The target was a sugar phosphate isomerase/epimerase from Pseudomonadota.

Target sequence: MRLSLCNEVLQPFDLARQCAFAKAVGYDGLEIAPFTLSEAPHRLSAAEIAAARRTVEDHGLAVTGLHWLLVTPPGLSVTSPDAAVRARTRDVLLGLLDLAAGLGARVMVHGSPAQRRPVGDQSHDDAWMRARDLFASLAPEAGARGLTYCLEPLAPPDNIFIETTPRRPGWSRRSAIRPSGP

Starting minibinder: MIKVEVERDDNGDIVSIKITIELEDGRSKTIERRREGDDGILSEENLEEILDFAEEFAKLSNQSFMFVDPNEDPVMLEAKDGKLVLVRKRKKQ

A model of the two together, with the target as the first chain:
């Protein structure tokens, strides 16, 4: 079974040291939080992306995916009632699809709860529709790059938004199918 | 804090290593490796490498480091000015 380590807990280390640690503890890959690479990860150059990929692959690991997608730059929201904020958020996500593809990843996991909560006084239905429309617009772009885009369920109390979209819990749905014992 | 906990079998061989990282914002991550067959990943040499990483992590993050091994009394270190300083726990009688 291939094992992947989320790298954000290793932030004091640079990428090479994170890879050395992951290899020492027997992992096969990294799942990278984009904010650990840059304050503007959607603007990383092809050369910067290739260098990061080479670092990971030189340690005998693979980049398996991106996680925690929208921490940087600040001010992003998939539910914002402000169309300009949603457009900027979409542009950042497009850049992250390019980052994931350049790193050789196959999965993007969207589990950034702060950027998924309803913003302002909008209704939960409006927030859900805005997020759904944004994600629907990204699905062909992810597919064109060979990427799977997953939404993680949020823990209570943040899962109210997920409750309005429960038919779409990607990877985590397999875990929820097992008996409720662990 | 970063904590490294070891489990051993009756022969003293390592059967699991668990690494817990507690961040200042209250998040906690656990990395656990257990023996699945005899692939050598849980060796004493590999444990030493893991402990070196944990000490370096504690220094760089200005956090404490705890090591728990059934063969030894627990060790706890605090980071101070880029150094780890021993913080001893009372032995249980």
């Amino acid at each position: 079974m291939r094992l992947s380590l989320c790298n954000e807990v290793l932030q004091p280390f640079d990428l090479a040291r994170q890879c050395a640690f992951a290899k020492a503890v027997g992992y096969d890959g990294l799942e990278i939080a984009p904010f650990t690479l840059s304050e503007a990860p959607h603007r990383l150059s092809a050369a910067e992306i290739a260098a990061a990929r080479r670092t990971v692959e030189d340690h005998g690991l693979a980049v398996t995916g991106l996680h925690w997608l929208l921490v940087t730059p600040p001010g992003l929201s998939v539910t914002s009632p402000d169309a300009a904020v949603r457009a900027r958020t979409r542009d950042v996500l497009l850049g992250l699809l390019d980052l994931a593809a350049g790193l050789g990843a196959r999965v993007m996991v969207h589990g950034s709860p702060a950027q998924r909560r309803p913003v302002g006084d909008q209704s939960h239905d409006d927030a859900w529709m805005r997020a759904r429309d944004l994600f629907a617009s990204l699905a062909p772009e992810a597919g064109a790059r060979g990427l799977t885009y997953c939404l993680e369920p949020l823990a209570p109390p943040d899962n109210i938004f997920i409750e309005t979209t429960p038919r779409r819990p990607g990877w985590s749905r397999r875990s929820a199918i097992r008996p409720s014992g662990p | 804090m970063i904590k490294v906990e070891v489990e051993r079998d009756d022969n003293g061989d390592i059967v699991s290593i668990k690494i817990t990282i507690e961040l200042e914002d209250g998040r906690s991550k656990t990395i656990e490796r257990r023996r699945e067959g005899d692939d050598g990943i849980l060796s004493e040499e590999n444990l030493e490498e893991i402990l070196d990483f944990a000490e370096e992590f504690a220094k760089l993050s200005n956090q404490s480091f705890m090591f728990v091994d059934p063969n030894e009394d627990p060790v706890m270190l605090e980071a101070k000015d880029g150094k780890l300083v021993l913080v001893r726990k009372r032995k249980k009688q």

All structures were predicted, and each call on whether binding rose, fell or held steady came from computation rather than measurement.

## Variant 1: positions 28 and 29

Ser28→Thr/Lys29→Ile, both in the binder's third strand, was predicted to strengthen binding and became the current lead. Ser28 had lacked a consistent contact, whereas Thr28 made a backbone-to-backbone hydrogen bond with target Arg178. Ile29 kept the lysine's contact with target Val9 and added Ile177, while binder Arg27 gained a salt bridge to target Glu8. Both new residues are β-branched and suit strands, so they may have helped the two chains pair.

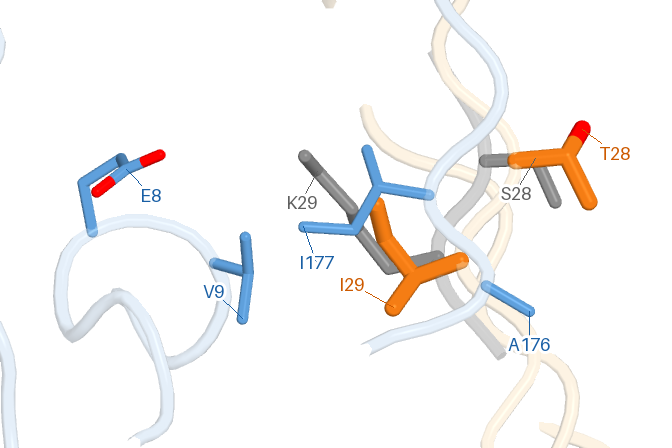
Ser28→Thr/Lys29→Ile near target Glu8, Val9, Ala176 and Ile177, with old side chains gray, new ones orange and target residues blue. Dashes in these pictures mark polar contacts in a single prediction; a bond that most other predictions lack is treated as absent in the text.

## Variant 2: positions 31 and 50

With Ile31→Leu/Ile50→Ser, predicted affinity fell sharply. In the current lead, Ile31 in the third strand and Ile50 in the first helix both rested against target Val25, and Ile31 also touched Tyr27. The variant could not be placed reliably, leaving no new contacts to compare. Reshaping one hydrophobic side chain and making the other small and polar may have undone the cover over Val25.

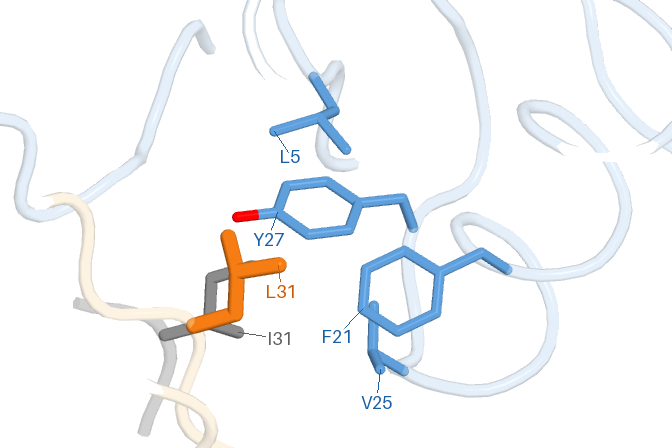
Ile31→Leu laid onto the earlier pose, with target Leu5, Phe21, Val25 and Tyr27.

## Variant 3: positions 53 and 79

The calculation favored Phe53→Leu/Ala79→Pro, and both mutations were carried forward. In the binder's first helix, Leu53 retained target Ala20 and Phe21 but gave up Ala24, which binder Ile50 now reached. Binder Ile19 also gained target Val25. The smaller leucine may have let its neighbors settle closer. Position 79, in the fifth strand, had no lasting target contact as either residue, though an indirect effect remained possible.

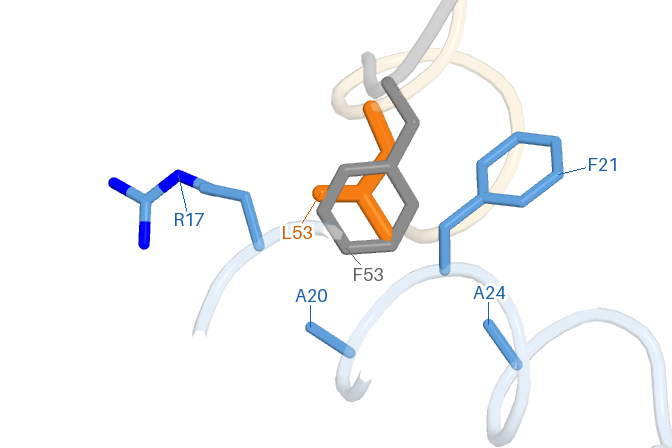
Phe53→Leu beside target Arg17, Ala20, Phe21 and Ala24.

## Variant 4: positions 27 and 57

Arg27→Asn/Phe57→Asn ranked worse than the current lead. In the third strand, Arg27 had paired with target Glu8 and leaned on Ile177; the short, neutral asparagine lost both and only grazed Arg178, Pro179 and Gly181. In the first helix, Phe57 had covered target Leu10, Pro12 and Phe13. Asn57 kept Phe13 and hydrogen-bonded to the Leu10 backbone, probably too little to replace the lost charge pair and nonpolar surface.

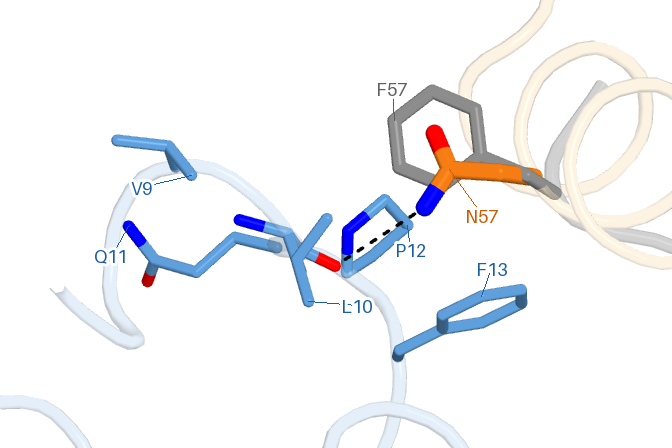
Phe57→Asn against target Val9 through Phe13.

## Variant 5: positions 33 and 46

Arg33→Asp/Asn46→Lys was predicted to destabilize the complex severely. Arg33, in the third strand, had hydrogen-bonded to the backbone of target Val25 and Gly26, and Asn46, in the first helix, to that of Ala24. All these bonds disappeared. Asp33 instead touched target Trp171 and formed a salt bridge with Arg173, while Lys46 merely brushed Ala24 and Trp171. Aspartate cannot donate hydrogen bonds to exposed carbonyls as arginine does, which may explain part of the loss.

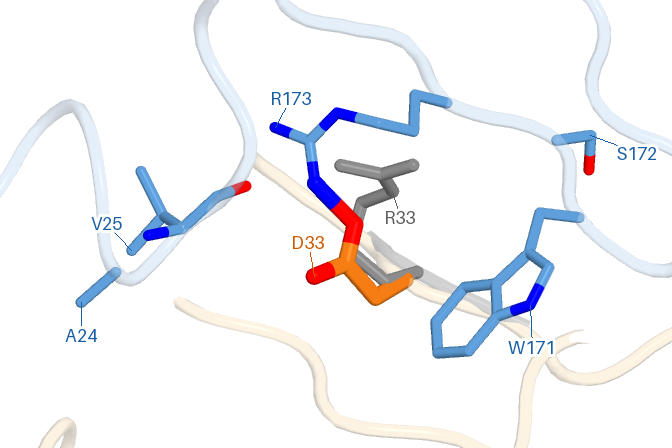
Arg33→Asp with target Ala24, Val25, Trp171 and Arg173, the old binder laid onto the new pose.

## Variant 6: positions 46 and 57

Asn46→Tyr/Phe57→Tyr, both in the first helix, was disfavored by the calculation. Tyr46 preserved the hydrogen bond to target Ala24. Tyr57 kept target Leu10 and Phe13 and bonded to the Val9 backbone, but lost Pro12. The binder also moved, and its Ile41, Glu49 and Leu53 lost target Val25, Ala24 and Ala20, respectively. Accommodating the larger side chains seemed to cost more than the new bond returned.

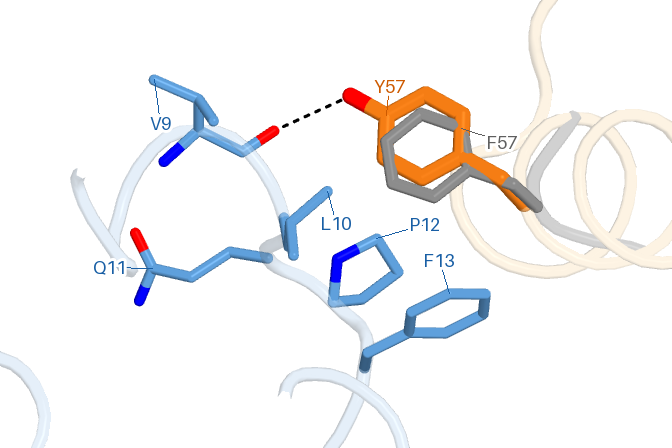
Phe57→Tyr with target Val9 through Phe13, the old binder laid onto the new pose.

## Variant 7: positions 27 and 30

Predicted binding weakened with Arg27→Gln/Thr30→Tyr in the third strand. Gln27 lost target Glu8 and Ile177 and made only glancing contact with Arg178. Thr30 had lightly touched target Arg174 through Ala176, whereas Tyr30 found no regular partner. Both neutral amides tried at position 27 had dropped the salt bridge, suggesting that arginine's charge and reach mattered.

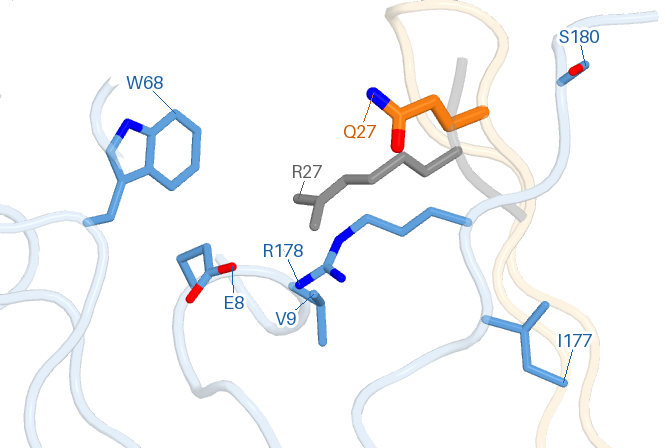
Arg27→Gln near target Glu8, Trp68, Ile177 and Arg178.

## Variant 8: positions 19 and 49

Ile19→Trp/Glu49→Phe ranked far worse. In the second strand, tryptophan traded the isoleucine's contact with target Val25 for Phe21. In the first helix, Phe49 kept target Ala24 and added Ala20. Elsewhere, binder Arg27 lost its salt bridge and Ile50 lost target Ala24. The two bulky rings may have crowded an interface that already fitted closely.

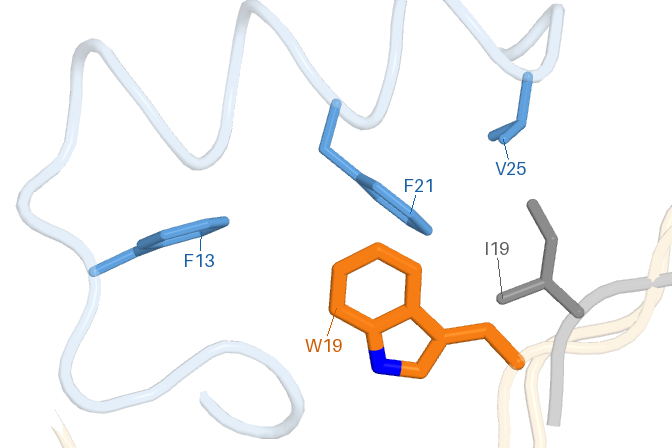
Ile19→Trp with target Phe13, Phe21 and Val25.

## Variant 9: positions 29 and 57

Predicted affinity rose with Ile29→Val/Phe57→Leu, making this the current lead. Val29 held the same target residues from the third strand, Val9 and Ile177. In the first helix, Leu57 kept target Leu10 and Phe13 but released Pro12, and nearby binder Leu53 gained Phe13. Both positions became smaller while staying hydrophobic, which perhaps allowed a snugger fit.

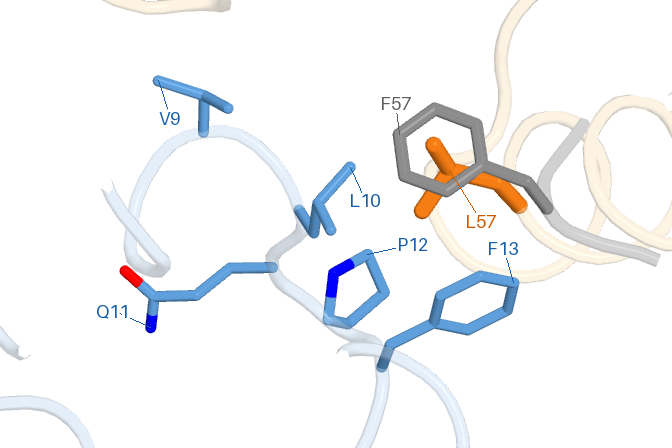
Phe57→Leu against target Val9 through Phe13.

## Variant 10: positions 53 and 56

Leu53→Asn/Glu56→Phe, in the first helix, was strongly disfavored by the calculation. Asn53 lost target Ala20 and placed a polar amide against Phe13 and Phe21. Phe56 still touched target Phe13 and Arg17 but could not reproduce the glutamate's salt bridge to Arg17. Binder Ile31 and Ile41 also lost target Val25. Each mutation plausibly put the wrong chemistry opposite its partners.

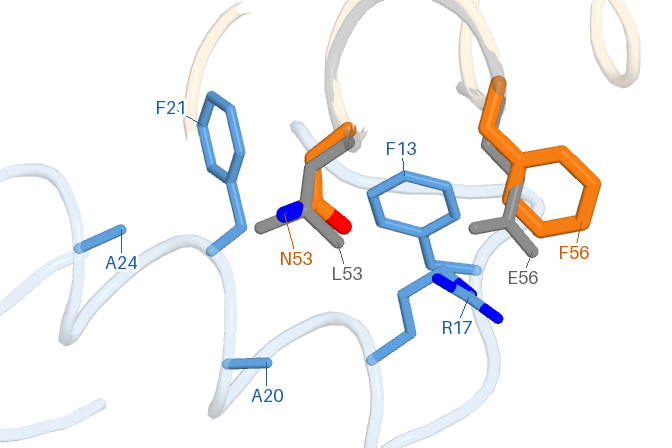
Leu53→Asn/Glu56→Phe with target Phe13, Arg17, Ala20, Phe21 and Ala24.

## Variant 11: positions 33 and 53

Arg33→Asn/Leu53→Val was predicted to weaken binding. Asn33 maintained the third strand's hydrogen bond to target Val25 but lost Tyr27. Val53 kept target Phe21 and exchanged Phe13 and Ala20 for Ala24. The binder repositioned, breaking the bond between its Asn46 and target Ala24. Shorter side chains may have lacked the necessary reach, and valine is also less comfortable in a helix than leucine.

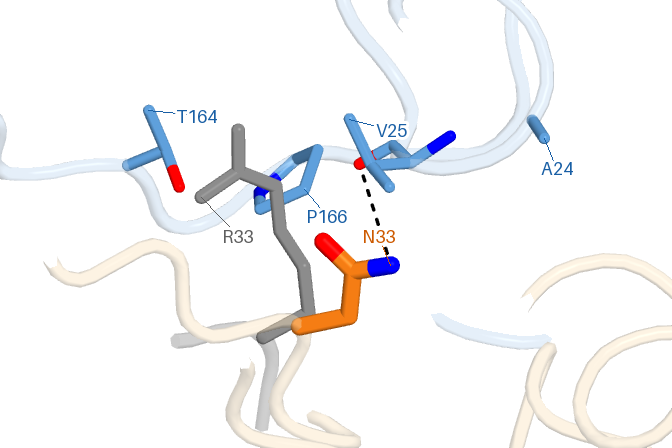
Arg33→Asn with target Ala24, Val25, Thr164 and Pro166, the old binder laid onto the new pose.

## Variant 12: positions 38 and 56

For Asp38→Glu/Glu56→Arg, predicted affinity fell. Binder loop position 38 had no persistent target contact before or after. Arg56 kept target Phe13 but replaced the salt bridge to Arg17 with two positive charges close together, making repulsion the likeliest cause. The binder also sat differently, and its Asn46 again lost the bond to target Ala24.

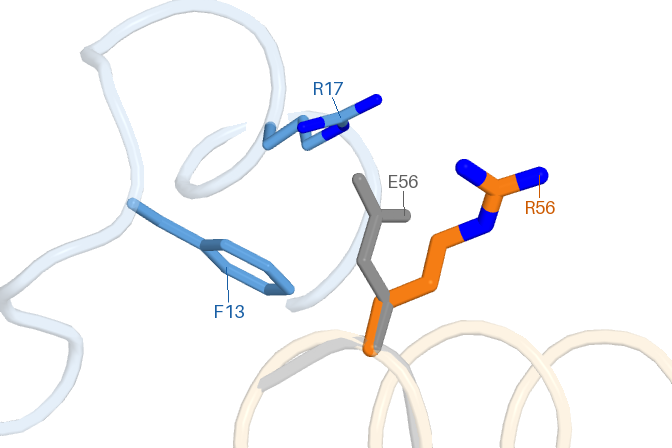
Glu56→Arg with target Phe13 and Arg17, the old binder laid onto the new pose.

## Variant 13: positions 53 and 57

Leu53→Ile/Leu57→Met, both in the first helix, ranked much worse. Ile53 still touched target Phe13, Ala20 and Phe21, and Met57 still touched Leu10 and Phe13. Binder Ile19 and Ile31 even gained target Phe21, so the contacts did not explain the result. Isoleucine's branching near the helix backbone or methionine's flexibility might have contributed.

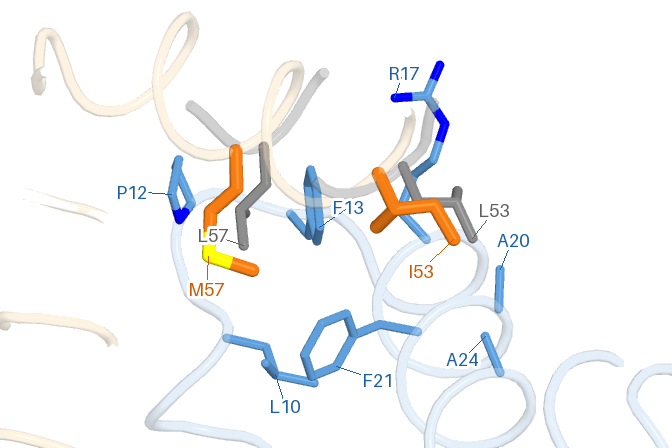
Leu53→Ile/Leu57→Met with target Leu10, Phe13, Ala20 and Phe21.

## Variant 14: positions 29 and 60

The calculation disfavored Val29→Tyr/Leu60→Arg. Tyr29 retained the third strand's contacts with target Val9 and Ile177, though with much more bulk. Arg60, in the first helix, kept the leucine's contacts with target Pro12 and Phe13 but brought a positive charge near Arg17. Repulsion there, crowding at position 29, or both could have been responsible.

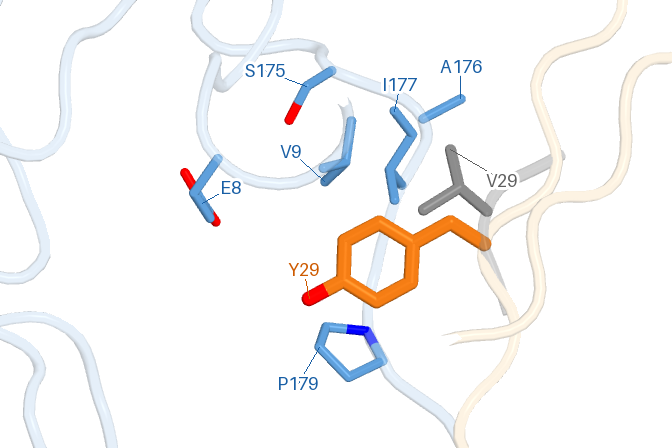
Val29→Tyr near target Glu8, Val9, Ala176 and Ile177.

## Variant 15: positions 23 and 33

Leu23→Pro/Arg33→Gln was predicted to weaken binding greatly. Leu23 had rested on target Val9 from the second strand, and proline lost that contact. Lacking a backbone NH, it may also have disturbed the binder's sheet. Gln33 kept the hydrogen bond to target Val25 and lay against that residue instead of Tyr27, while binder Ile41 lost Val25.

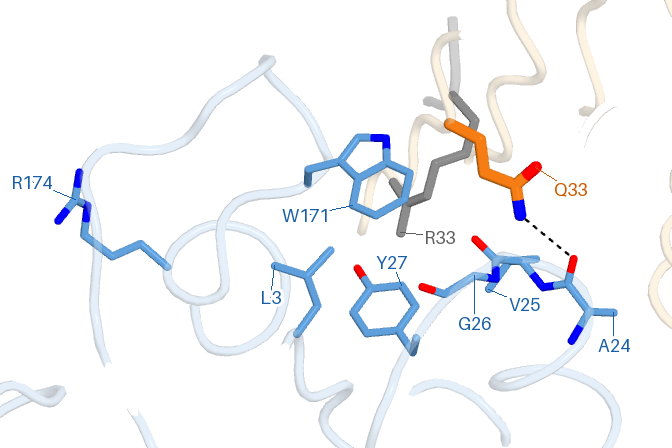
Arg33→Gln with target Ala24, Val25, Gly26 and Tyr27.

## The resulting design

Variant 9 was the best overall, ranking far better than the start with a confidently predicted interface. It carried Ser28→Thr/Lys29→Val/Phe53→Leu/Phe57→Leu/Ala79→Pro.

Final sequence: MIKVEVERDDNGDIVSIKITIELEDGRTVTIERRREGDDGILSEENLEEILDLAEELAKLSNQSFMFVDPNEDPVMLEPKDGKLVLVRKRKKQ

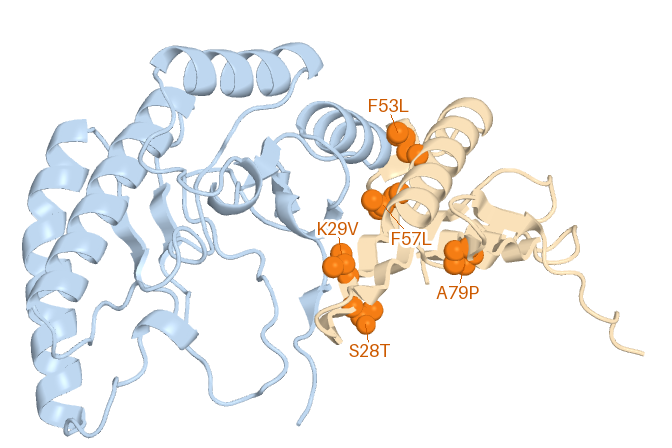
The final complex, with the target pale blue, the binder pale orange and side chains that differ from the start as orange spheres.

Mutations always came in pairs, so preferences at single positions were inferences. The predictions favored a binder strand running alongside the target's, with Thr28 and Thr30 bonding through their backbones to target Arg178 and Ala176. Beside them, a compact hydrophobic residue at binder position 29 covered target Val9 and Ile177, with Leu23 also on Val9.

The favored design covered the remaining nonpolar surface with medium-sized aliphatic side chains. Binder Ile19, Ile31, Ile41 and Ile50 surrounded target Val25, while leucines at 53, 57 and 60 shared Phe13 and reached Leu10, Pro12, Ala20 and Phe21. Polar anchors completed the interface: binder Arg27 opposite target Glu8, Glu56 opposite Arg17, and the donors Arg33 and Asn46 on the backbone of Val25 and Ala24.

The calculations argued against variants that broke those charge pairs, put positive charge near target Arg17, made the hydrophobic positions polar, added bulky aromatics or placed proline at binder position 23. Even conservative replacements for leucines 53 and 57 were disfavored together, suggesting that this target needed the right side-chain shape as well as hydrophobicity.